Side-chain swaps in a minibinder against a RiboL-PSP-HEPN domain protein

The target is a RiboL-PSP-HEPN domain-containing protein from the Patescibacteria group, and the sequence used may be just one domain of it.

Target sequence: MDDDIRTSKAILNYILENCIFAYDELCKVNKELVAGMSLGSNADVNHLGALNRMIQDYLIIRVGGLFDRTEYRANGGNDEVVSFEKLFSTHQGYQKIKSEEIIKYIIEQRHNFVAHTNKSHVENNFPITAKICNSNLKEQLVDLQNLLKD

Starting minibinder, 65 residues: MSALRREFAEEIANELLQIAPLEEAKEVLKKIMKKAEGADSEEELEEIVEEEIEKLEKKYGVKIQ

The site combined a helical surface, including target Leu33, Val34, Met37, Ser38, Leu39 and Val45, with a loop region carrying Phe126, Thr129, Ala130 and Asn134. The binder met it mainly through its first two helices. All structures and outcomes here were computed, and no affinity was measured. Each variant was compared with the parent sequence, meaning the best design up to that point.

1. Note on Arg6→Gln: it improved predicted affinity. In the binder's first helix, Arg6 had rested against target Leu39, whereas glutamine only grazed Ala35, Ser38 and Leu39. A shorter, neutral side chain may have sat more comfortably at this edge, although such light contacts did not explain the gain. The variant became the parent sequence.

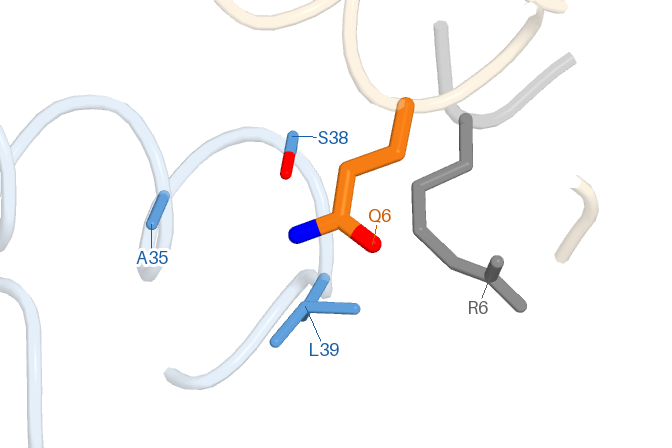
Arg6→Gln near target Ala35, Ser38 and Leu39, with the old side chain gray, the new one orange and target residues blue. These views use one predicted model apiece and draw its polar contacts as dashes; a bond that most other predictions lack is treated as absent in the text.

2. Asn14→Glu weakened modelled binding. In the updated parent, this first-helix asparagine hydrogen-bonded to target Asn30 and Asn134. Glutamate gave up those bonds and leaned on target Val34, while binder Gln18 lost touch with Ala130. An amide can both donate and accept hydrogen bonds, but a carboxylate only accepts, which probably suited these partners less well. New backbone bonding between binder Ala20 and target Thr129 did not compensate.

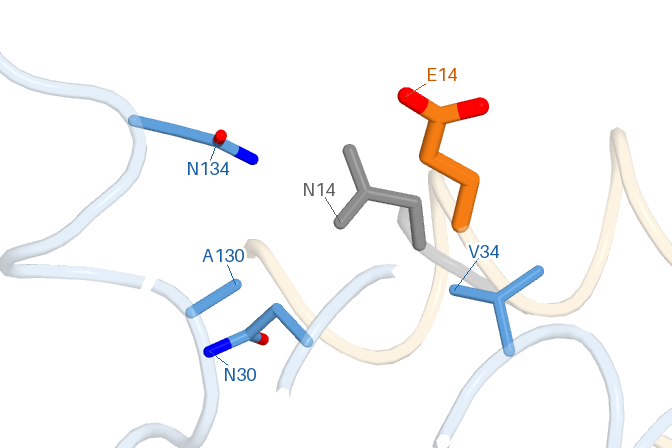
Asn14→Glu with target Asn30, Val34, Ala130 and Asn134.

3. Lys30→Gln was likely a setback, according to the prediction. Neither side chain at this position in the binder's second helix kept up contact with the target. However, binder Lys26, a turn away, came off target Met37 and Val45. The cost may therefore have been indirect, arising from how the helix was seated.

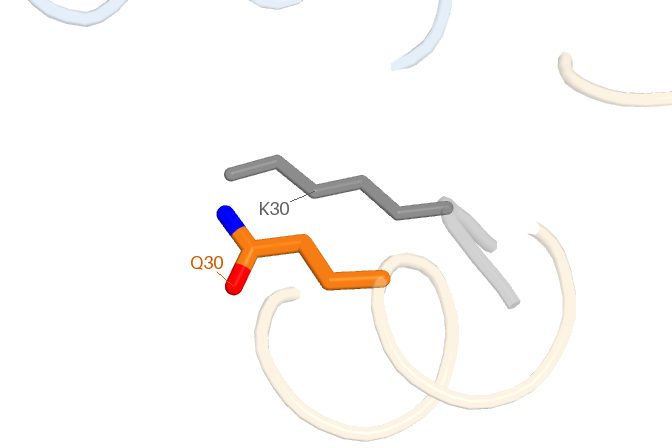
Lys30→Gln, with no target residue close enough to be drawn.

4. If tested, Asn14→Asp would be expected to come out behind the parent sequence. Aspartate is almost the same shape as asparagine, yet it too exchanged the hydrogen bonds to target Asn30 and Asn134 for contact with Val34. Binder Ala13 also slipped off Val34, and Gln18 off Ala130. Matching the size was apparently not enough without the neutral amide.

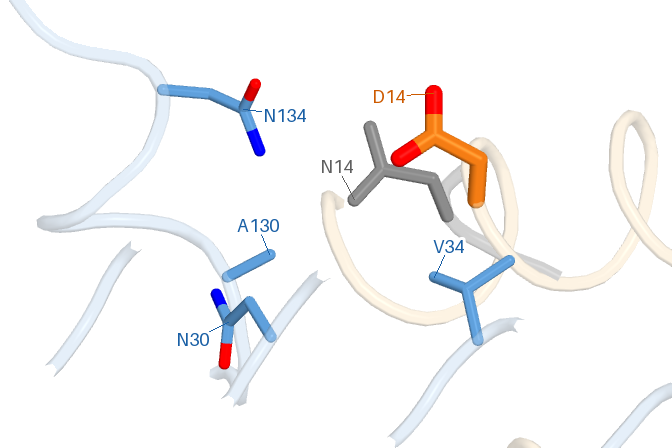
Asn14→Asp alongside target Asn30, Val34, Ala130 and Asn134.

5. The call for Asn14→His was that predicted binding went down. Histidine can donate and accept hydrogen bonds, but it lay against target Val34 and did not reproduce the links to Asn30 and Asn134. Its ring presumably held the polar atoms in the wrong places, suggesting that geometry mattered here along with chemistry.

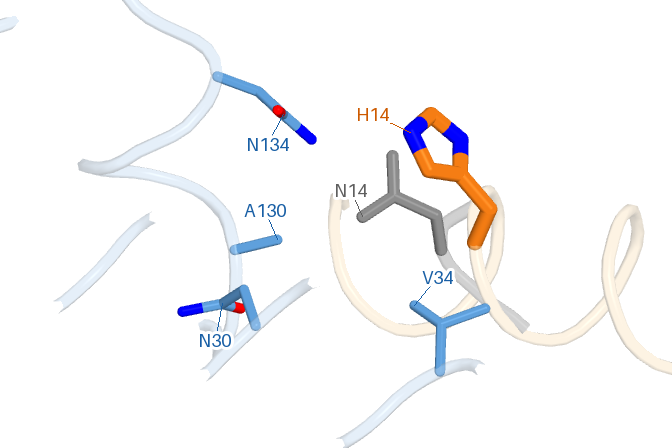
Asn14→His shown with target Asn30, Val34, Ala130 and Asn134.

6. Note on Gln6→His: it sharply weakened predicted affinity. Histidine settled against target Leu39, where glutamine had only brushed the surface. Binder Leu17 gained a backbone hydrogen bond with target Thr129, while Ala13 lost contact with Val34. A rigid ring may have been harder to accommodate than flexible glutamine or arginine, but these small shifts did not account for so large a drop.

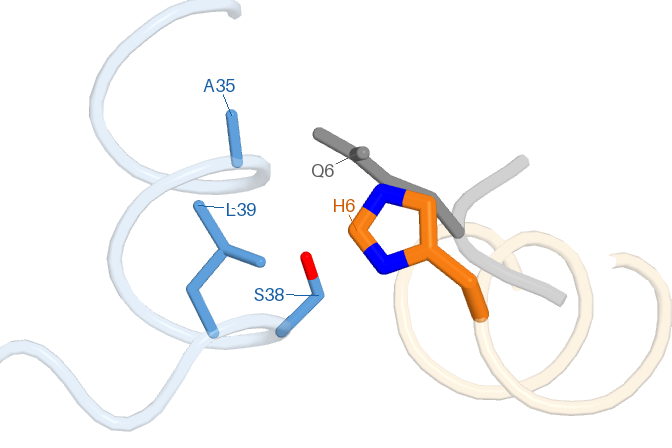
Gln6→His beside target Ala35, Ser38 and Leu39.

7. Glu10→Met weakened binding in the model. Glutamate in the binder's first helix lay across target Val34 and Ala35, and methionine touched the same residues. A greasier side chain might seem a natural match for such nonpolar neighbours, but it found no new partner. The contacts left the loss unexplained; perhaps this position was exposed enough to favor a charged tip.

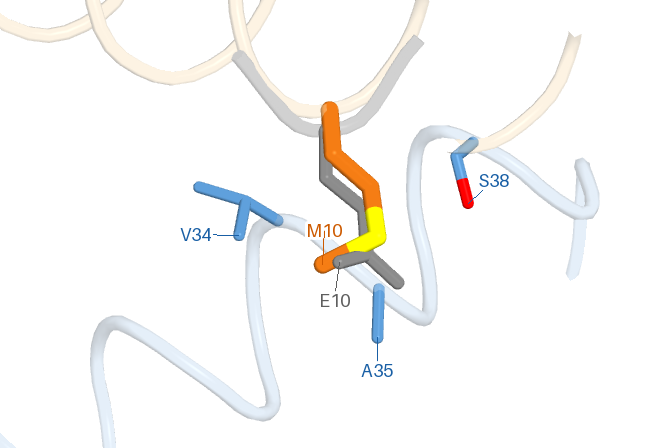
Glu10→Met near target Val34, Ala35 and Ser38.

8. Leu22→Ala was likely a major setback for predicted binding. In the binder's second helix, Leu22 had nestled against target Leu33 and Val45. With alanine, the complex could no longer be modelled with confidence, so no new contacts could be trusted. Trimming leucine to a methyl group probably removed a hydrophobic anchor.

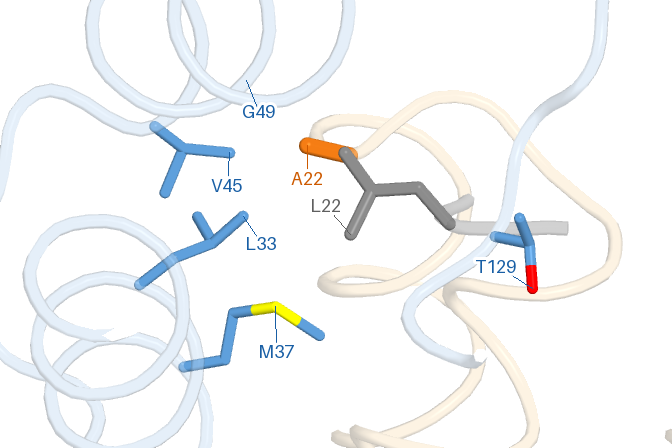
Leu22→Ala with target Leu33, Met37, Val45, Gly49 and Thr129.

9. If tested, Ala25→Trp would be expected to fall far behind the parent sequence. Binder Ala25, in the second helix, had only skimmed target Met37, which might have suggested a gap to fill. Tryptophan, however, left the binder without a reliable placement on the target. The likeliest reading was that the space could not take a large ring system.

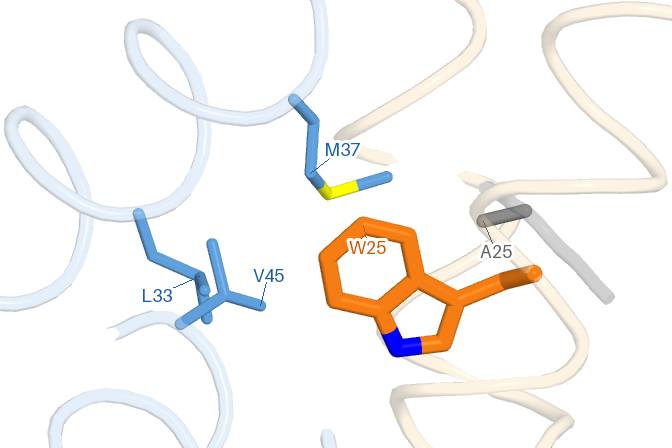
Ala25→Trp beside target Leu33, Met37 and Val45.

10. For Asn14→Phe, the computed call was that binding went down. Phenylalanine lay against target Val34, a reasonable hydrophobic pairing, but its side chain could not hydrogen-bond to Asn30 or Asn134. Binder Gln18 also left target Ala130, and Lys26 left Met37. Nonpolar contact seemed a poor exchange for the polar links.

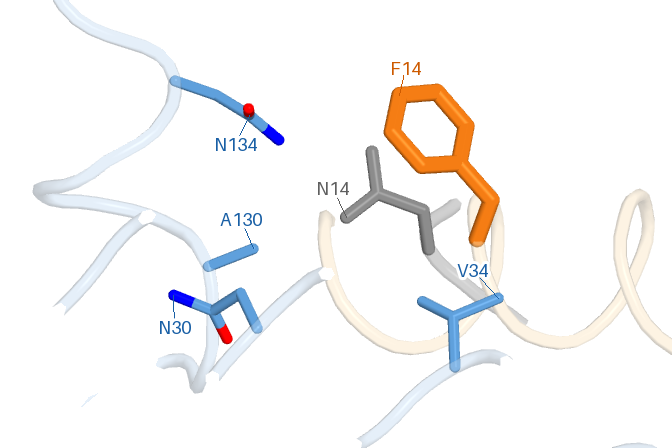
Asn14→Phe near target Asn30, Val34, Ala130 and Asn134.

11. Note on Ala25→Val: it lowered predicted affinity. Valine made fuller contact with target Met37 than alanine had, but the binder's first helix rearranged its contacts: Asn14 lost its hydrogen bond to target Asn30, and Glu10 moved from Ala35 to Ser38. Even modest extra bulk seemed to disturb the fit, and valine is also less favorable in a helix than alanine.

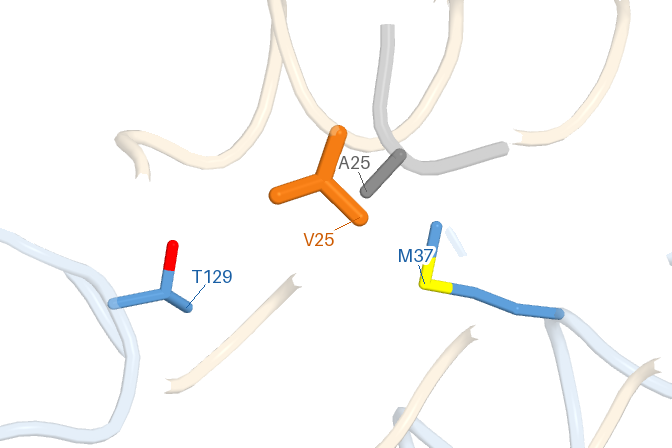
Ala25→Val with target Met37 and Thr129.

12. Ala9→Tyr greatly improved predicted binding. Alanine in the binder's first helix had sat against target Ser38, and tyrosine touched it only lightly. Elsewhere, binder Met33 gained contact with Ser38, while Lys26 lost contact with target Met37. The ring may have helped indirectly, by bracing the binder's helices or positioning Met33, since its own contact could not explain so large a gain. This variant, carrying Gln6 and Tyr9, became the parent sequence.

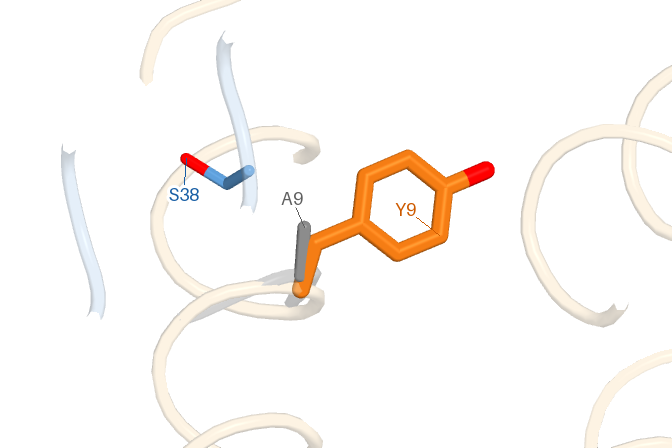
Ala9→Tyr next to target Ser38.

13. Asn14→Glu, now alongside Tyr9, was likely a severe setback in the prediction. Glutamate again traded the hydrogen bonds with target Asn30 and Asn134 for contact with Val34. The disturbance reached the binder's second helix, where Leu22 shifted from target Val45 to Gly49 and Lys26 lost a hydrogen bond to Asn42. This suggested that Asn14 helped to align the wider interface.

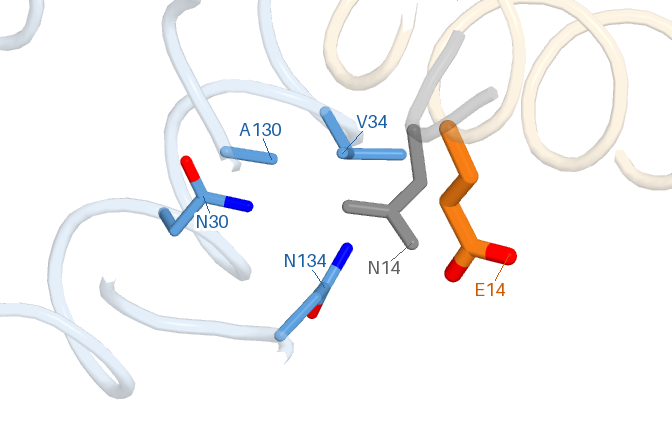
Asn14→Glu in the Tyr9 binder, with target Asn30, Val34, Ala130 and Asn134.

14. If tested in the same background, Asn14→Phe would be expected to trail the parent sequence by a wide margin. This time the ring spread across target Val34, Ala130, Cys133 and Asn134, but the hydrogen bonds to Asn30 and Asn134 were again absent. Covering more surface apparently could not make up for leaving those polar groups without their binder partner.

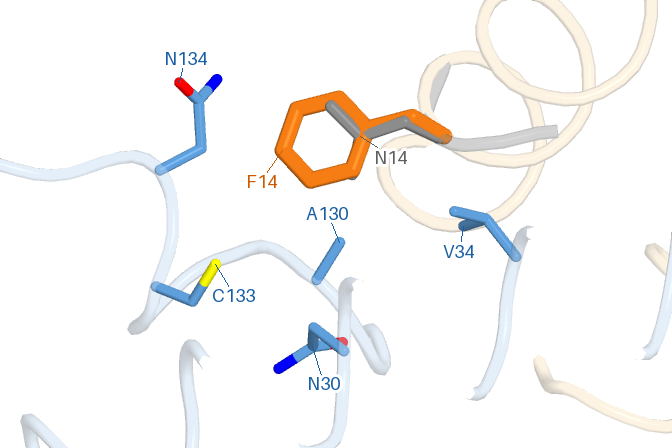
Asn14→Phe in the Tyr9 binder, with target Asn30, Val34, Ala130, Cys133 and Asn134.

15. The call for Gln6→Arg was that predicted binding stayed about flat. In this parent, glutamine rested on target Leu39, and the restored arginine did likewise, although binder Lys26 lost its hydrogen bond to target Asn42. Glutamine's earlier advantage thus seemed to depend on context and was no longer evident with Tyr9 present. The parent sequence kept Gln6.

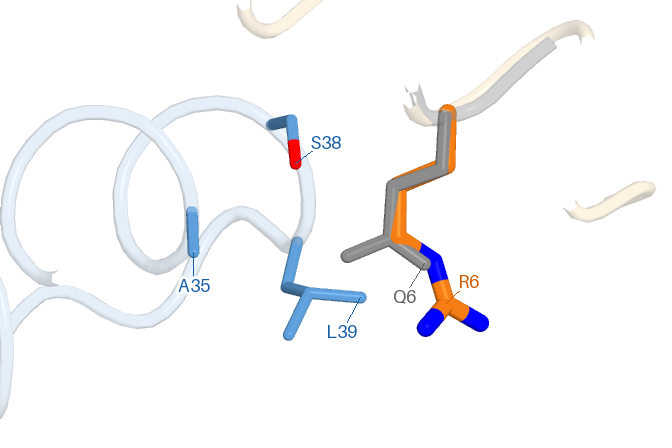
Gln6→Arg near target Ala35, Ser38 and Leu39.

16. Note on Tyr9→Asp: it reduced predicted affinity. Aspartate grazed target Ser38 much as tyrosine had, but binder Met33 lost its contact with Ser38, and Lys26 returned to target Met37. This undid the changes that had accompanied tyrosine, supporting the idea that the ring acted through the binder's own packing, which a small, charged side chain could not mimic.

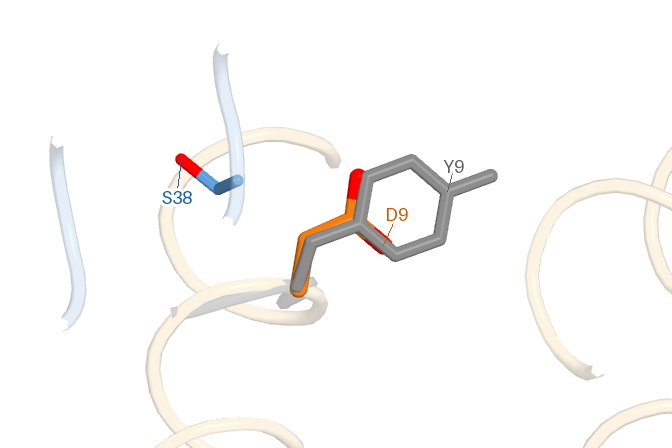
Tyr9→Asp beside target Ser38.

17. Leu22→Val weakened computed binding. Valine still touched target Leu33 but met Thr129 in place of Val45, and neighbouring binder Pro21 lost contact with target Phe126. It was less damaging than alanine had been in the earlier parent, consistent with a site that needed both the hydrophobic bulk and the reach of leucine.

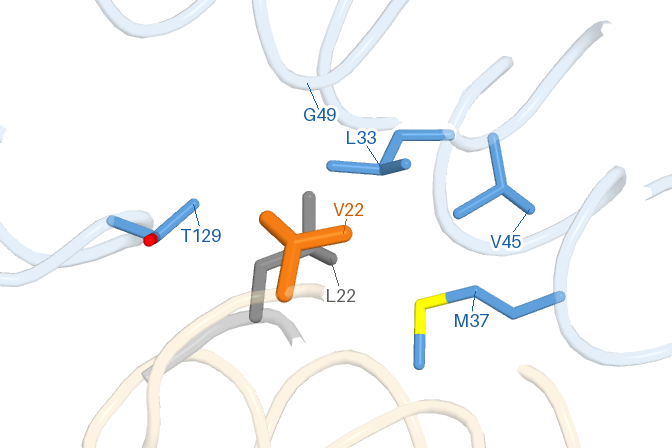
Leu22→Val with target Leu33, Met37, Val45, Gly49 and Thr129.

18. Met1→Tyr was likely a setback for modelled binding. Methionine at the binder's N-terminus had just brushed target Ser38, and tyrosine made no lasting contact at all. So faint an interaction offered little explanation for the decline, and the added ring found nothing on the target to hold.

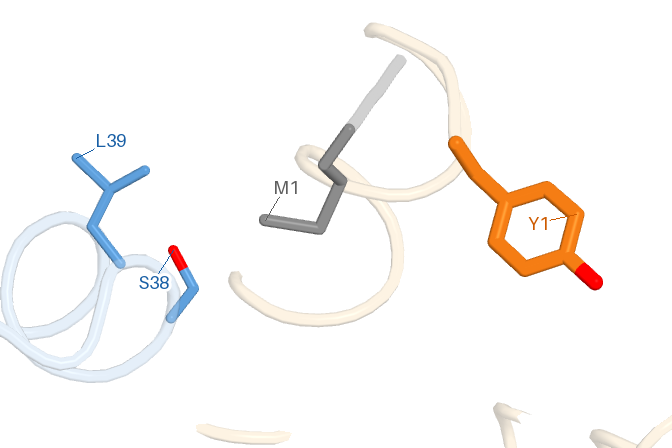
Met1→Tyr near target Ser38 and Leu39.

19. If tested, Ile64→Leu would be expected to come out about level with the parent sequence. Neither residue, in the loop at the binder's C-terminus, engaged the target in a sustained way. An exchange of similar hydrophobic side chains away from the interface plausibly changed little, and Ile64 was retained.

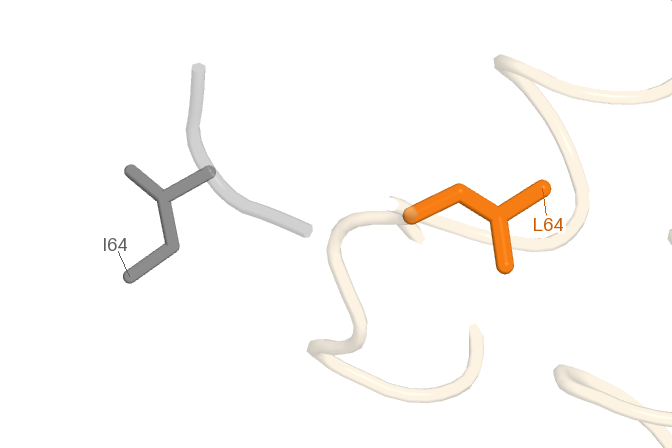
Ile64→Leu, with the old binder laid onto the new pose and no target residue near enough to be drawn.

The best design overall was variant 12, which combined Arg6→Gln and Ala9→Tyr. It was predicted to bind far better than the starting design, with a confidently modelled interface.

Final sequence: MSALRQEFYEEIANELLQIAPLEEAKEVLKKIMKKAEGADSEEELEEIVEEEIEKLEKKYGVKIQ

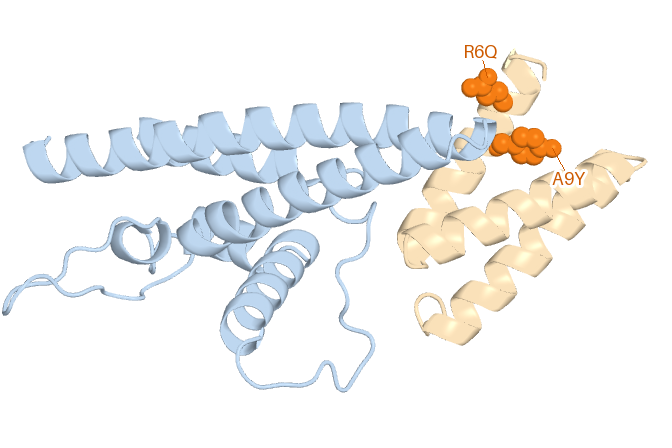
The whole final complex, with the target pale blue, the binder pale orange and the side chains that differ from the start as orange spheres.

For this target, the predictions favored a hydrophobic centre with precisely placed polar contacts around it. Binder Ala13, Leu17 and Leu29 gathered around target Met37, with Leu17 also touching Leu33 and Thr129 and forming a backbone hydrogen bond to Ala130. Binder Gln18 met target Ala130 and Asn134, Pro21 and Tyr60 lay against Phe126, and Lys26 touched Val45 and hydrogen-bonded to Asn42. These positions were never swapped, so their roles rested on the modelled structure alone.

Among the binder positions that were varied, the predictions favored asparagine at 14 to bond with target Asn30 and Asn134, leucine at 22 to span Leu33 and Val45, and a small alanine at 25 beside Met37. They preferred tyrosine at 9, with binder Met33 meeting target Ser38, and glutamate over methionine at 10. Position 6 accepted flexible glutamine or, with Tyr9 present, arginine. The swaps they disfavored were acids or rings at 14, shorter side chains at 22, extra bulk at 25, histidine at 6 and aspartate at 9. Replacing Met1 with tyrosine or Lys30 with glutamine also lowered predicted binding, so even positions with little or no target contact were not automatically free to change.